# Reading a nanobody interface on a nuclear transport factor 2 family protein

The starting design was a nanobody that sat across loops, strands and a helix of its target, a nuclear transport factor 2 family protein.

Target: MDVYSFWNDTLAQDAVKIRKYFHEDAYINWHDTNEHFILEEFIIANCEYPDKWNGKVEKVLEFGNLVITVTHVYAINKPLSFHVVSFISLKDDKIISIDEYWGEDDDVPQWRLDKHIGKPIK

Starting nanobody: EVQLLESGGGEVQPGGSLRLSCAASGFPLERVRMHWYRQAPGKQREWVSTIWRDGFLHYAESVKGRFTISRDNAKNTLYLQMSSLRAEDTAVYYCARIDRRNGRNSVWGQGTLVTVKP

A model of the two together, with the target as the first chain:
């Protein structure tokens, strides 16, 4: 299963192509909102999500039937940006489950700025 | 005290260029996302561009390819290089540090007027 194509189709909100990556009994968990979706619920949640989105898969780790991705996702016409860690479980090269942990890209809070600790990663 | 001060606005012909500056004090601007917004007469304030903490440059589609956001960390200054200017770019331009979780912590500059002559 090509995780780069999967993310591209997911961000394009292409319901027909997205569905083909999954077993029909698959489920998807968004842990940041504590939401559990069956496949058709996930299709709705993703493809009717407001705004237009783009992104880049920054890291892929493969452990047998488990694929872990880190993806940068950002809004095309709003200053919104996220990094998401996705745990993708496969069976027969199709997705049987996803567990995702979404984090909004945010600022260093003032109290840490005042302490002069930490350096930028980049 | 956290402050932002814009400069560099003025009048320019269509197709011209202008560089805006935003001097920041009270925080190191490279540790937070920094924004440019603009407000045309009679319109709502609209997002123009953001430089994210990791250096990712993010542009509204209306300005992509024509505007460049950058920063000089040594001077603690944010810039907006504007080129291929059009009449619809006429607006007051604001730099901002936005706290979307607590809007009371947001800081705006006073704005600098850019006028693109018809």
């Amino acid at each position: 299963m090509d995780v780069y194509s999967f993310w591209n189709d997911t961000l394009a909100q292409d319901a027909v192509k997205i569905r083909k990556y999954f077993h029909e009994d698959a489920y998807i968990n968004w842990h940041d909102t504590n939401e559990h979706f069956i496949l058709e619920e996930f299709i709705i949640a993703n493809c009717e999500y407001p705004d237009k989105w783009n992104g880049k898969v920054e890291k892929v780790l493969e452990f047998g039937n488990l694929v872990i991705t880190v993806t940068h996702v950002y809004a095309i016409n709003k200053p919104l940006s996220f990094h998401v860690v996705s745990f993708i479980s496969l069976k027969d090269d199709k997705i049987i489950s996803i567990d995702e942990y979404w984090g909004e890209d945010d600022d260093v809070p003032q109290w840490r700025l005042d302490k002069h600790i930490g350096k930028p990663i980049k | 005290e956290v402050q932002l001060l814009e400069s560099g606005g003025g009048e320019v012909q269509p197709g011209g260029s202008l560089r805006l500056s935003c001097a920041a004090s009270g925080f190191p601007l490279e540790r937070v996302r920094m924004h440019w917004y603009r407000q045309a007469p009679g319109k709502q304030r609209e997002w123009v561009s953001t430089i994210w903490r990791d250096g990712f440059l993010h542009y509204a589609e209306s300005v992509k390819g024509r505007f460049t956001i950058s920063r000089d960390n040594a001077k603690n200054t944010l810039y907006l290089q504007m080129s291929s200017l059009r009449a619809e770019d006429t607006a007051v331009y604001y730099c901002a540090r936005i706290d979307r979780r607590n809007g009371r912590n947001s800081v705006w500059g006073q704005g600098t007027l850019v006028t693109v002559k018809p």

Residues are numbered sequentially along each chain, without an antibody scheme. The nanobody's CDR1 loop lay against the target's acidic Asp106 and Asp107 and the helix bearing Leu113. CDR2 stretched from that acidic loop to target His72, Tyr74 and Pro79, while CDR3 reached Glu104, Asp106 and Gln110. Framework residues Trp47 and Glu61 met the target loop around Asn77.

Every structure here was computed, and every verdict on binding came from a predicted interface score rather than a measurement. Each variant was made from the best design so far, called the parent, and compared with it.

## 1. Phe56→Thr

In CDR2, Phe56 rested against target His72 and Tyr74. With threonine there, the variant ranked far worse and was set aside. It could not be placed reliably on the target, perhaps because a small polar side chain cannot cover those aromatic rings.

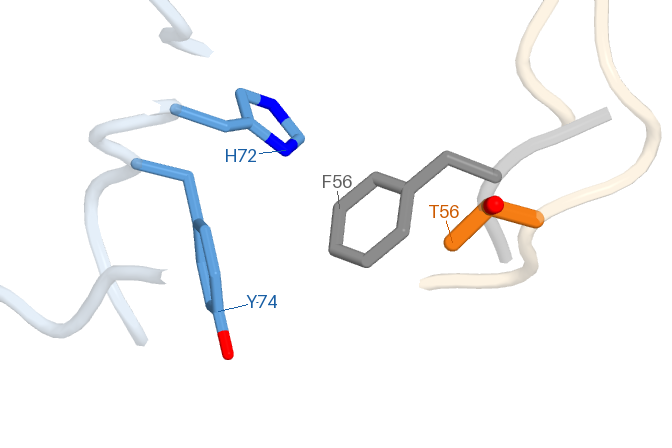
Phe56→Thr beside target His72 and Tyr74, with the old side chain gray, the new one orange and target residues blue. Each close-up shows one of several predicted models, with close polar atoms joined by dashes; a bond that most other predictions lack is treated as absent in the text.

## 2. Val32→Tyr

Tyrosine replaced CDR1's Val32, which lay against target Asp107. Predicted affinity was essentially unchanged, and the parent stayed. Tyr32 hydrogen-bonded to target Gln110 and touched Leu113, but the neighbouring binder residue Arg31 lost its hold on target Val108 and Gly118. The gains and losses may have cancelled.

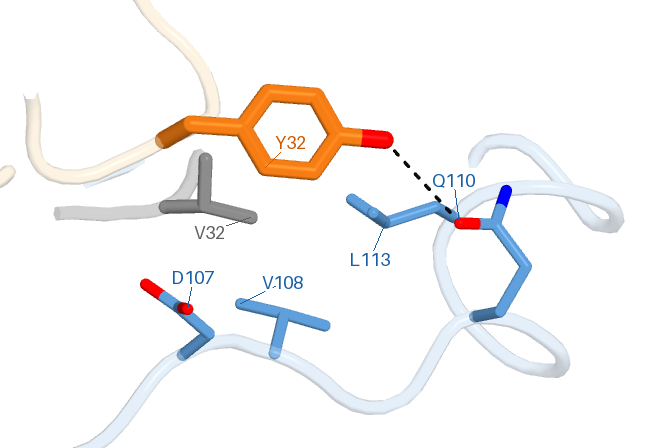
Val32→Tyr with target Asp107, Val108, Gln110 and Leu113.

## 3. Arg33→Ile

Arg33 of CDR1 formed salt bridges with target Asp106 and Asp107, and its backbone hydrogen-bonded to Asp107. The isoleucine variant was predicted to bind better and became the parent.

Ile33 kept the backbone bond and packed against the same aspartates. Binder Arg31 also shifted, trading target Val108 for a hydrogen bond to the Ile117 backbone. Compact packing may suit this spot better than charge pairing, which carries the cost of stripping water from charged groups.

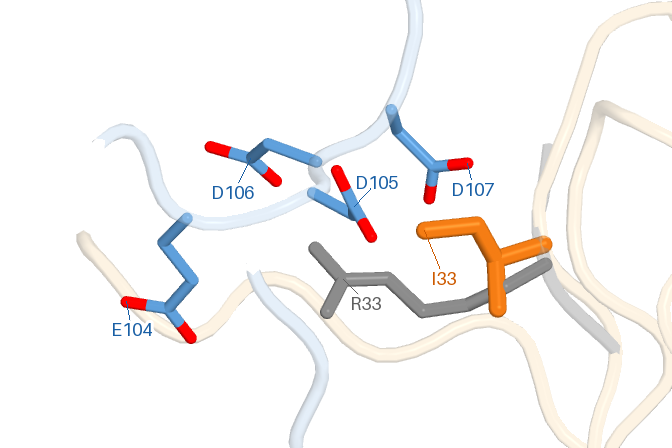
Arg33→Ile beside the target stretch from Glu104 to Asp107.

## 4. His58→Asn

CDR2's His58 leaned on target Tyr74 and hydrogen-bonded to the backbone of Ala75. Predicted affinity decreased sharply with asparagine, so histidine stayed. Asn58 only grazed target Tyr74, Ala75 and Lys78. Although it can form hydrogen bonds, it probably lacked the ring's reach and surface.

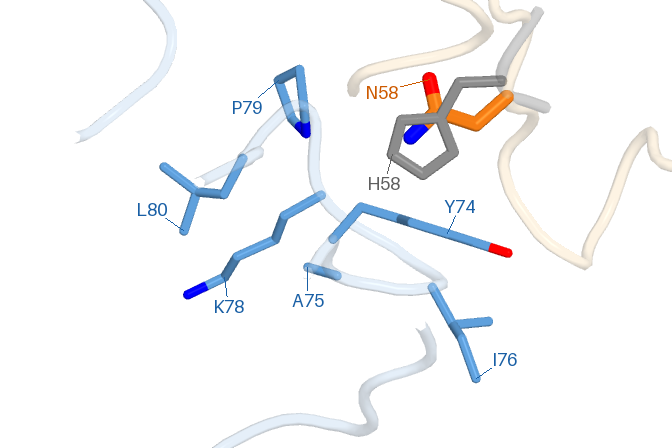
His58→Asn near target Tyr74, Ala75 and Lys78.

## 5. Val32→Ser and Arg100→Met

In this parent, Val32 only brushed target Asp107 and Leu113, while CDR3's Arg100 hydrogen-bonded to the backbone of target Pro79. Changing them to serine and methionine gave a variant far inferior by the score, and neither edit was kept. Ser32 hardly reached Asp107, and Met100 found no lasting partner. The lost hydrogen bond may have mattered, but the two effects could not be separated.

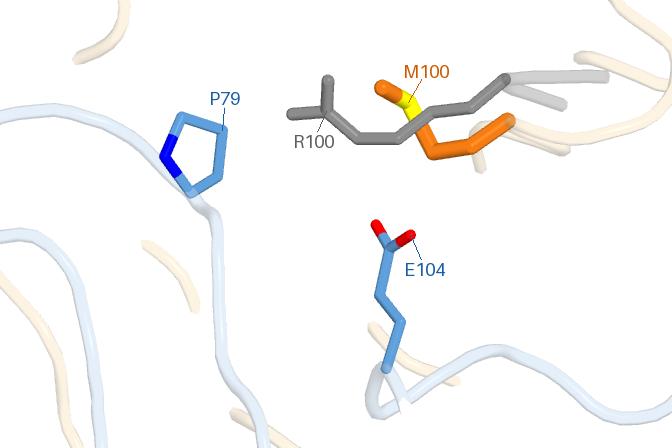
Arg100→Met with target Pro79 and Glu104.

## 6. Val32→Tyr

Tyrosine again replaced Val32, now next to Ile33 and only lightly touching target Asp107 and Leu113. The variant ranked better and was carried forward.

Tyr32 packed against those residues and hydrogen-bonded to target Gln110, though binder Arg31 and Arg53 gave up some contacts. In variant 2, the same edit had cost Arg31 its backbone pairing with target Val108. That pairing was already gone here, so tyrosine may have had less to disrupt.

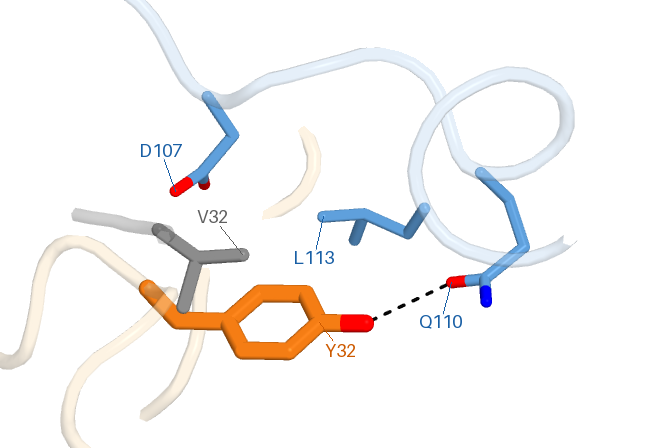
Val32→Tyr among target Asp107, Gln110 and Leu113.

## 7. His35→Leu

Leucine took the place of CDR1's His35, which sat against target Pro79. Predicted affinity decreased, and the edit was dropped. Leu35 still packed against the proline, so the contacts did not explain the decline.

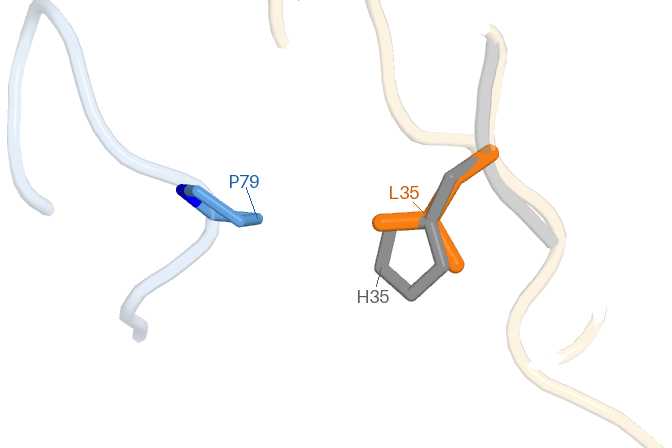
His35→Leu next to target Pro79.

## 8. Phe56→Arg

This edit put arginine where Phe56 met target His72 and Tyr74. The variant was predicted to bind far worse, leaving the parent in place. No dependable arrangement of the complex emerged. A flexible, charged chain was apparently a poor substitute for the nonpolar ring.

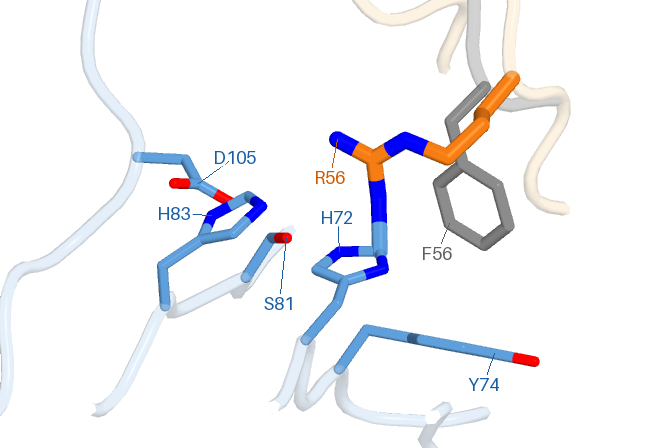
Phe56→Arg with target His72, Tyr74, Ser81, His83 and Asp105.

## 9. Ile33→Lys

Ile33, packed against target Asp106 and Asp107 with a backbone hydrogen bond to the latter, became lysine. The result was inferior by the score, and isoleucine remained.

Lys33 kept the backbone bond and formed salt bridges with the aspartates, but the packing disappeared, as did binder Arg100's bond to target Pro79. Together with variant 3, this suggested that fit mattered more here than complementary charge.

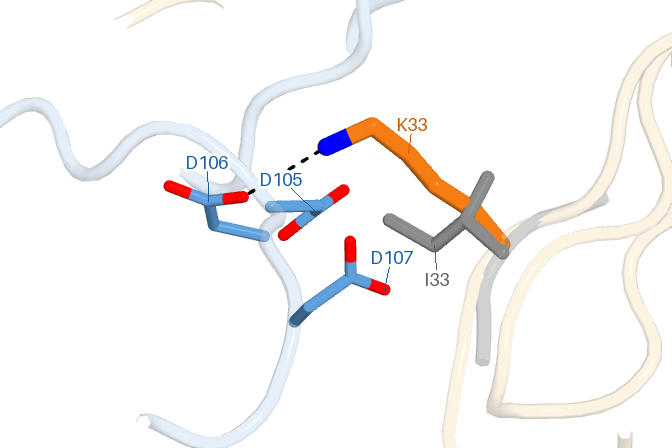
Ile33→Lys beside target Asp105, Asp106 and Asp107.

## 10. Arg100→Lys and Arg104→Glu

Two CDR3 arginines changed together: Arg100, bonded to the backbone of target Pro79, and Arg104, which had no consistent target contact. Predicted affinity increased, and both edits entered the parent.

Lys100 formed a salt bridge with the target's Glu104, while the binder's own new Glu104 made no lasting contact. The bridge may have helped, as may the change in CDR3's charge, but neither edit was tested alone.

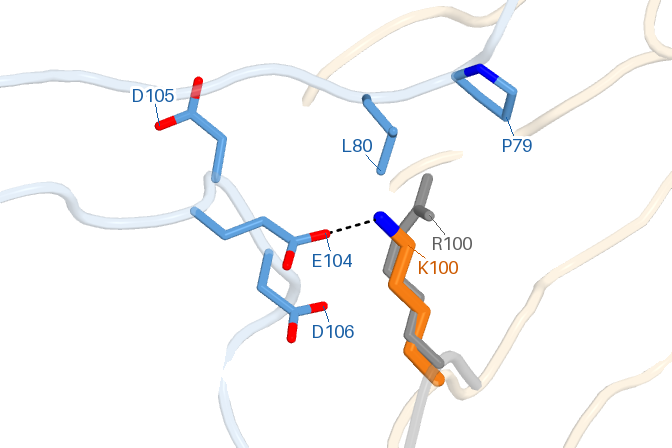
Arg100→Lys near target Pro79, Leu80 and Glu104.

## 11. Phe56→Met and Ile98→Thr

Methionine replaced Phe56 against target His72 and Tyr74, and threonine replaced CDR3's Ile98, which skimmed target Asp107. The pair ranked far worse and was discarded. The nanobody's placement became uncertain. Losing the phenyl ring would fit the earlier results at position 56, though Thr98 could have contributed.

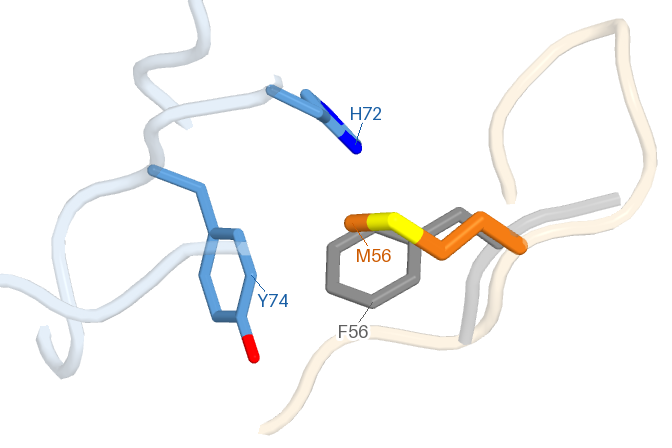
Phe56→Met facing target His72 and Tyr74.

## 12. Tyr32→Arg

Tyr32, which in this parent hydrogen-bonded to target Gln110 and touched Leu113, became arginine. Superior by the score, this variant took over as parent.

Arg32 preserved those contacts and added packing and a salt bridge with target Asp107. Elsewhere, binder Asp54 settled against target Lys122. Arginine's length and charged tip probably let it engage the helix and the acidic loop together.

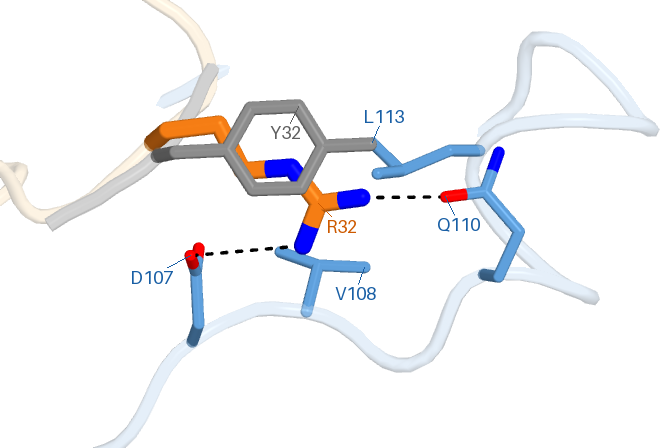
Tyr32→Arg with target Asp107, Val108, Gln110 and Leu113.

## 13. Thr50→Met and Phe56→Tyr

Both edits fell in CDR2, where Thr50 made glancing contact with target Pro79 and Phe56 covered His72 and Tyr74. A large decrease in predicted affinity followed, and the parent was retained. The complex could not be modelled with confidence. Either methionine's bulk or tyrosine's hydroxyl might have crowded the interface.

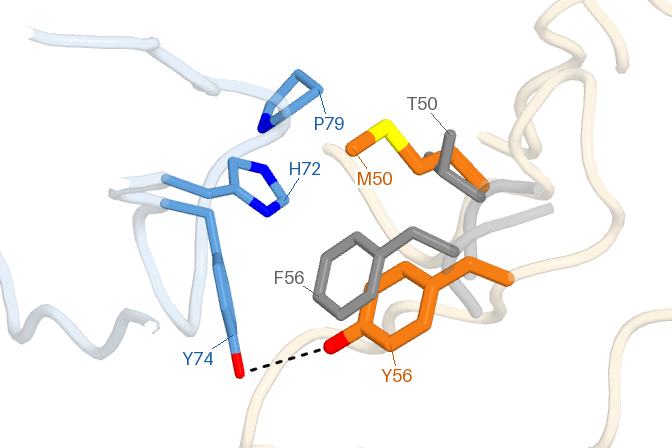
Thr50→Met and Phe56→Tyr with target His72, Tyr74 and Pro79.

## 14. Trp52→Tyr

CDR2's Trp52 spread across target Pro79, Leu80, Ser81 and Asp105. With tyrosine, the nanobody was predicted to bind much worse, so tryptophan stayed. Tyr52 hydrogen-bonded to the Pro79 backbone but packed only against Ser81. The new bond seemingly could not make up for the broad surface of the larger ring system.

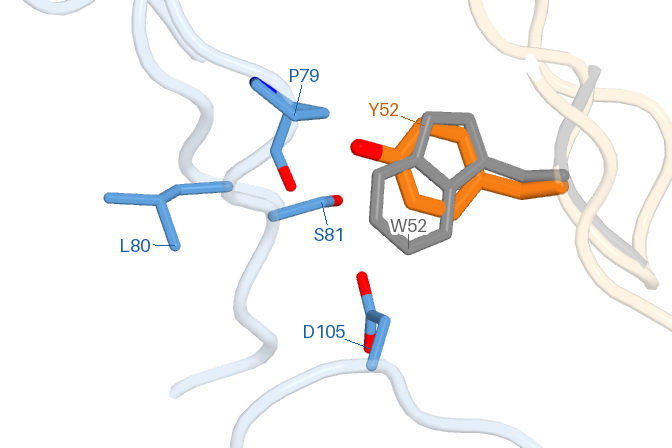
Trp52→Tyr among target Pro79, Leu80, Ser81 and Asp105.

## 15. His35→Val

His35, still resting on target Pro79, was shortened to valine. This variant was far inferior by the score and went no further. Val35 made no sustained target contact, and binder Asp54 lost target Lys122. Valine was probably too short, which would fit the milder penalty for leucine, a residue that still reached the proline.

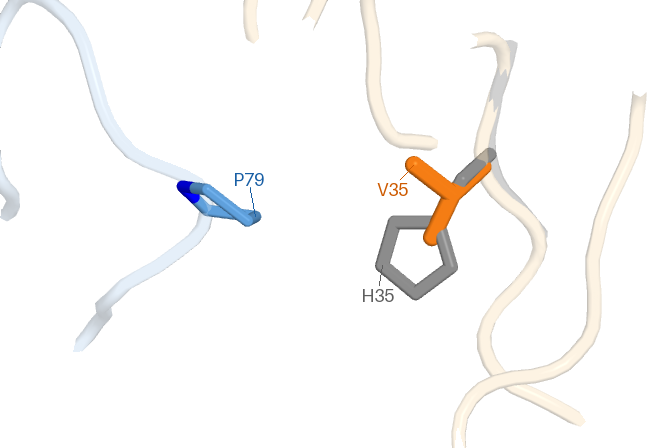
His35→Val beside target Pro79.

## 16. His58→Leu

Leucine replaced His58, which touched target Tyr74 and bonded to the Ala75 backbone. Predicted affinity decreased steeply, and the parent stood.

Leu58 kept the Tyr74 packing but could not form the hydrogen bond, and a new bond from binder Trp52 to the target's Asp105 backbone did not appear to compensate. Alongside the asparagine result, this suggested that the site favored packing and hydrogen bonding from one side chain.

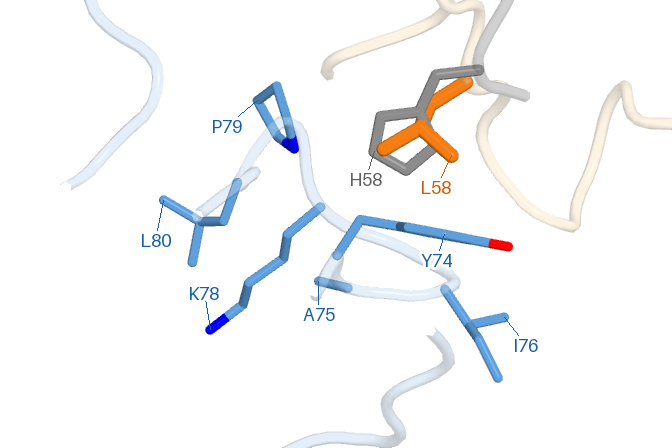
His58→Leu near target Tyr74, Ala75 and Pro79.

## 17. Thr50→Arg

Thr50, just within reach of target Pro79, became arginine. The variant ranked far worse and was not adopted. With no reliable placement to inspect, the cause remained uncertain, but a long, charged side chain may not have fitted beside the proline loop.

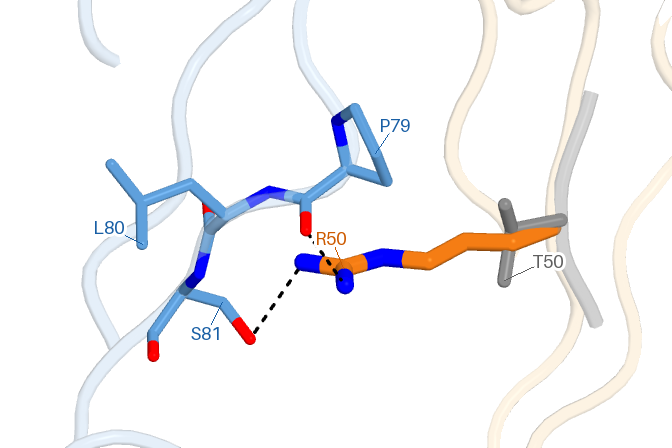
Thr50→Arg with target Pro79, Leu80 and Ser81.

## The best design and what the target favors

Variant 12 was the best overall and ranked far better than the start, with a confidently predicted interface. It carried Val32→Arg, Arg33→Ile, Arg100→Lys and Arg104→Glu.

Final nanobody: EVQLLESGGGEVQPGGSLRLSCAASGFPLERRIMHWYRQAPGKQREWVSTIWRDGFLHYAESVKGRFTISRDNAKNTLYLQMSSLRAEDTAVYYCARIDKRNGENSVWGQGTLVTVKP

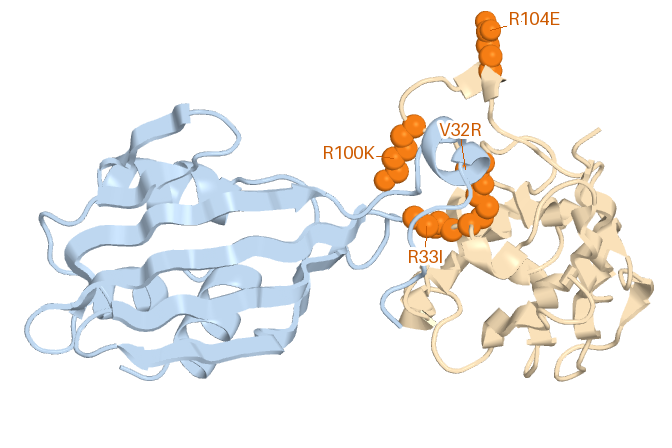
The final complex, with the target pale blue, the binder pale orange and side chains that differ from the start as orange spheres.

At the target's acidic loop, the predictions favored carefully placed charge. Binder position 32 did best with arginine, which joined target Asp107 to Gln110 and Leu113, whereas position 33 did better with nonpolar isoleucine than with arginine or lysine. Binder Lys100, which reached target Glu104 and the Pro79 backbone in the final model, was favored as a pair with Arg104→Glu.

From target His72 to Ser81, the predictions favored rings on the binder: Phe56 against His72 and Tyr74, His58 linking Tyr74 with the Ala75 backbone, Trp52 across Pro79 to Ser81, and His35 on Pro79. Framework Trp47 and Glu61 also touched this region but were never varied. The predictions argued against replacing those four rings with smaller or nonaromatic side chains and, less certainly, against bulk at binder position 50.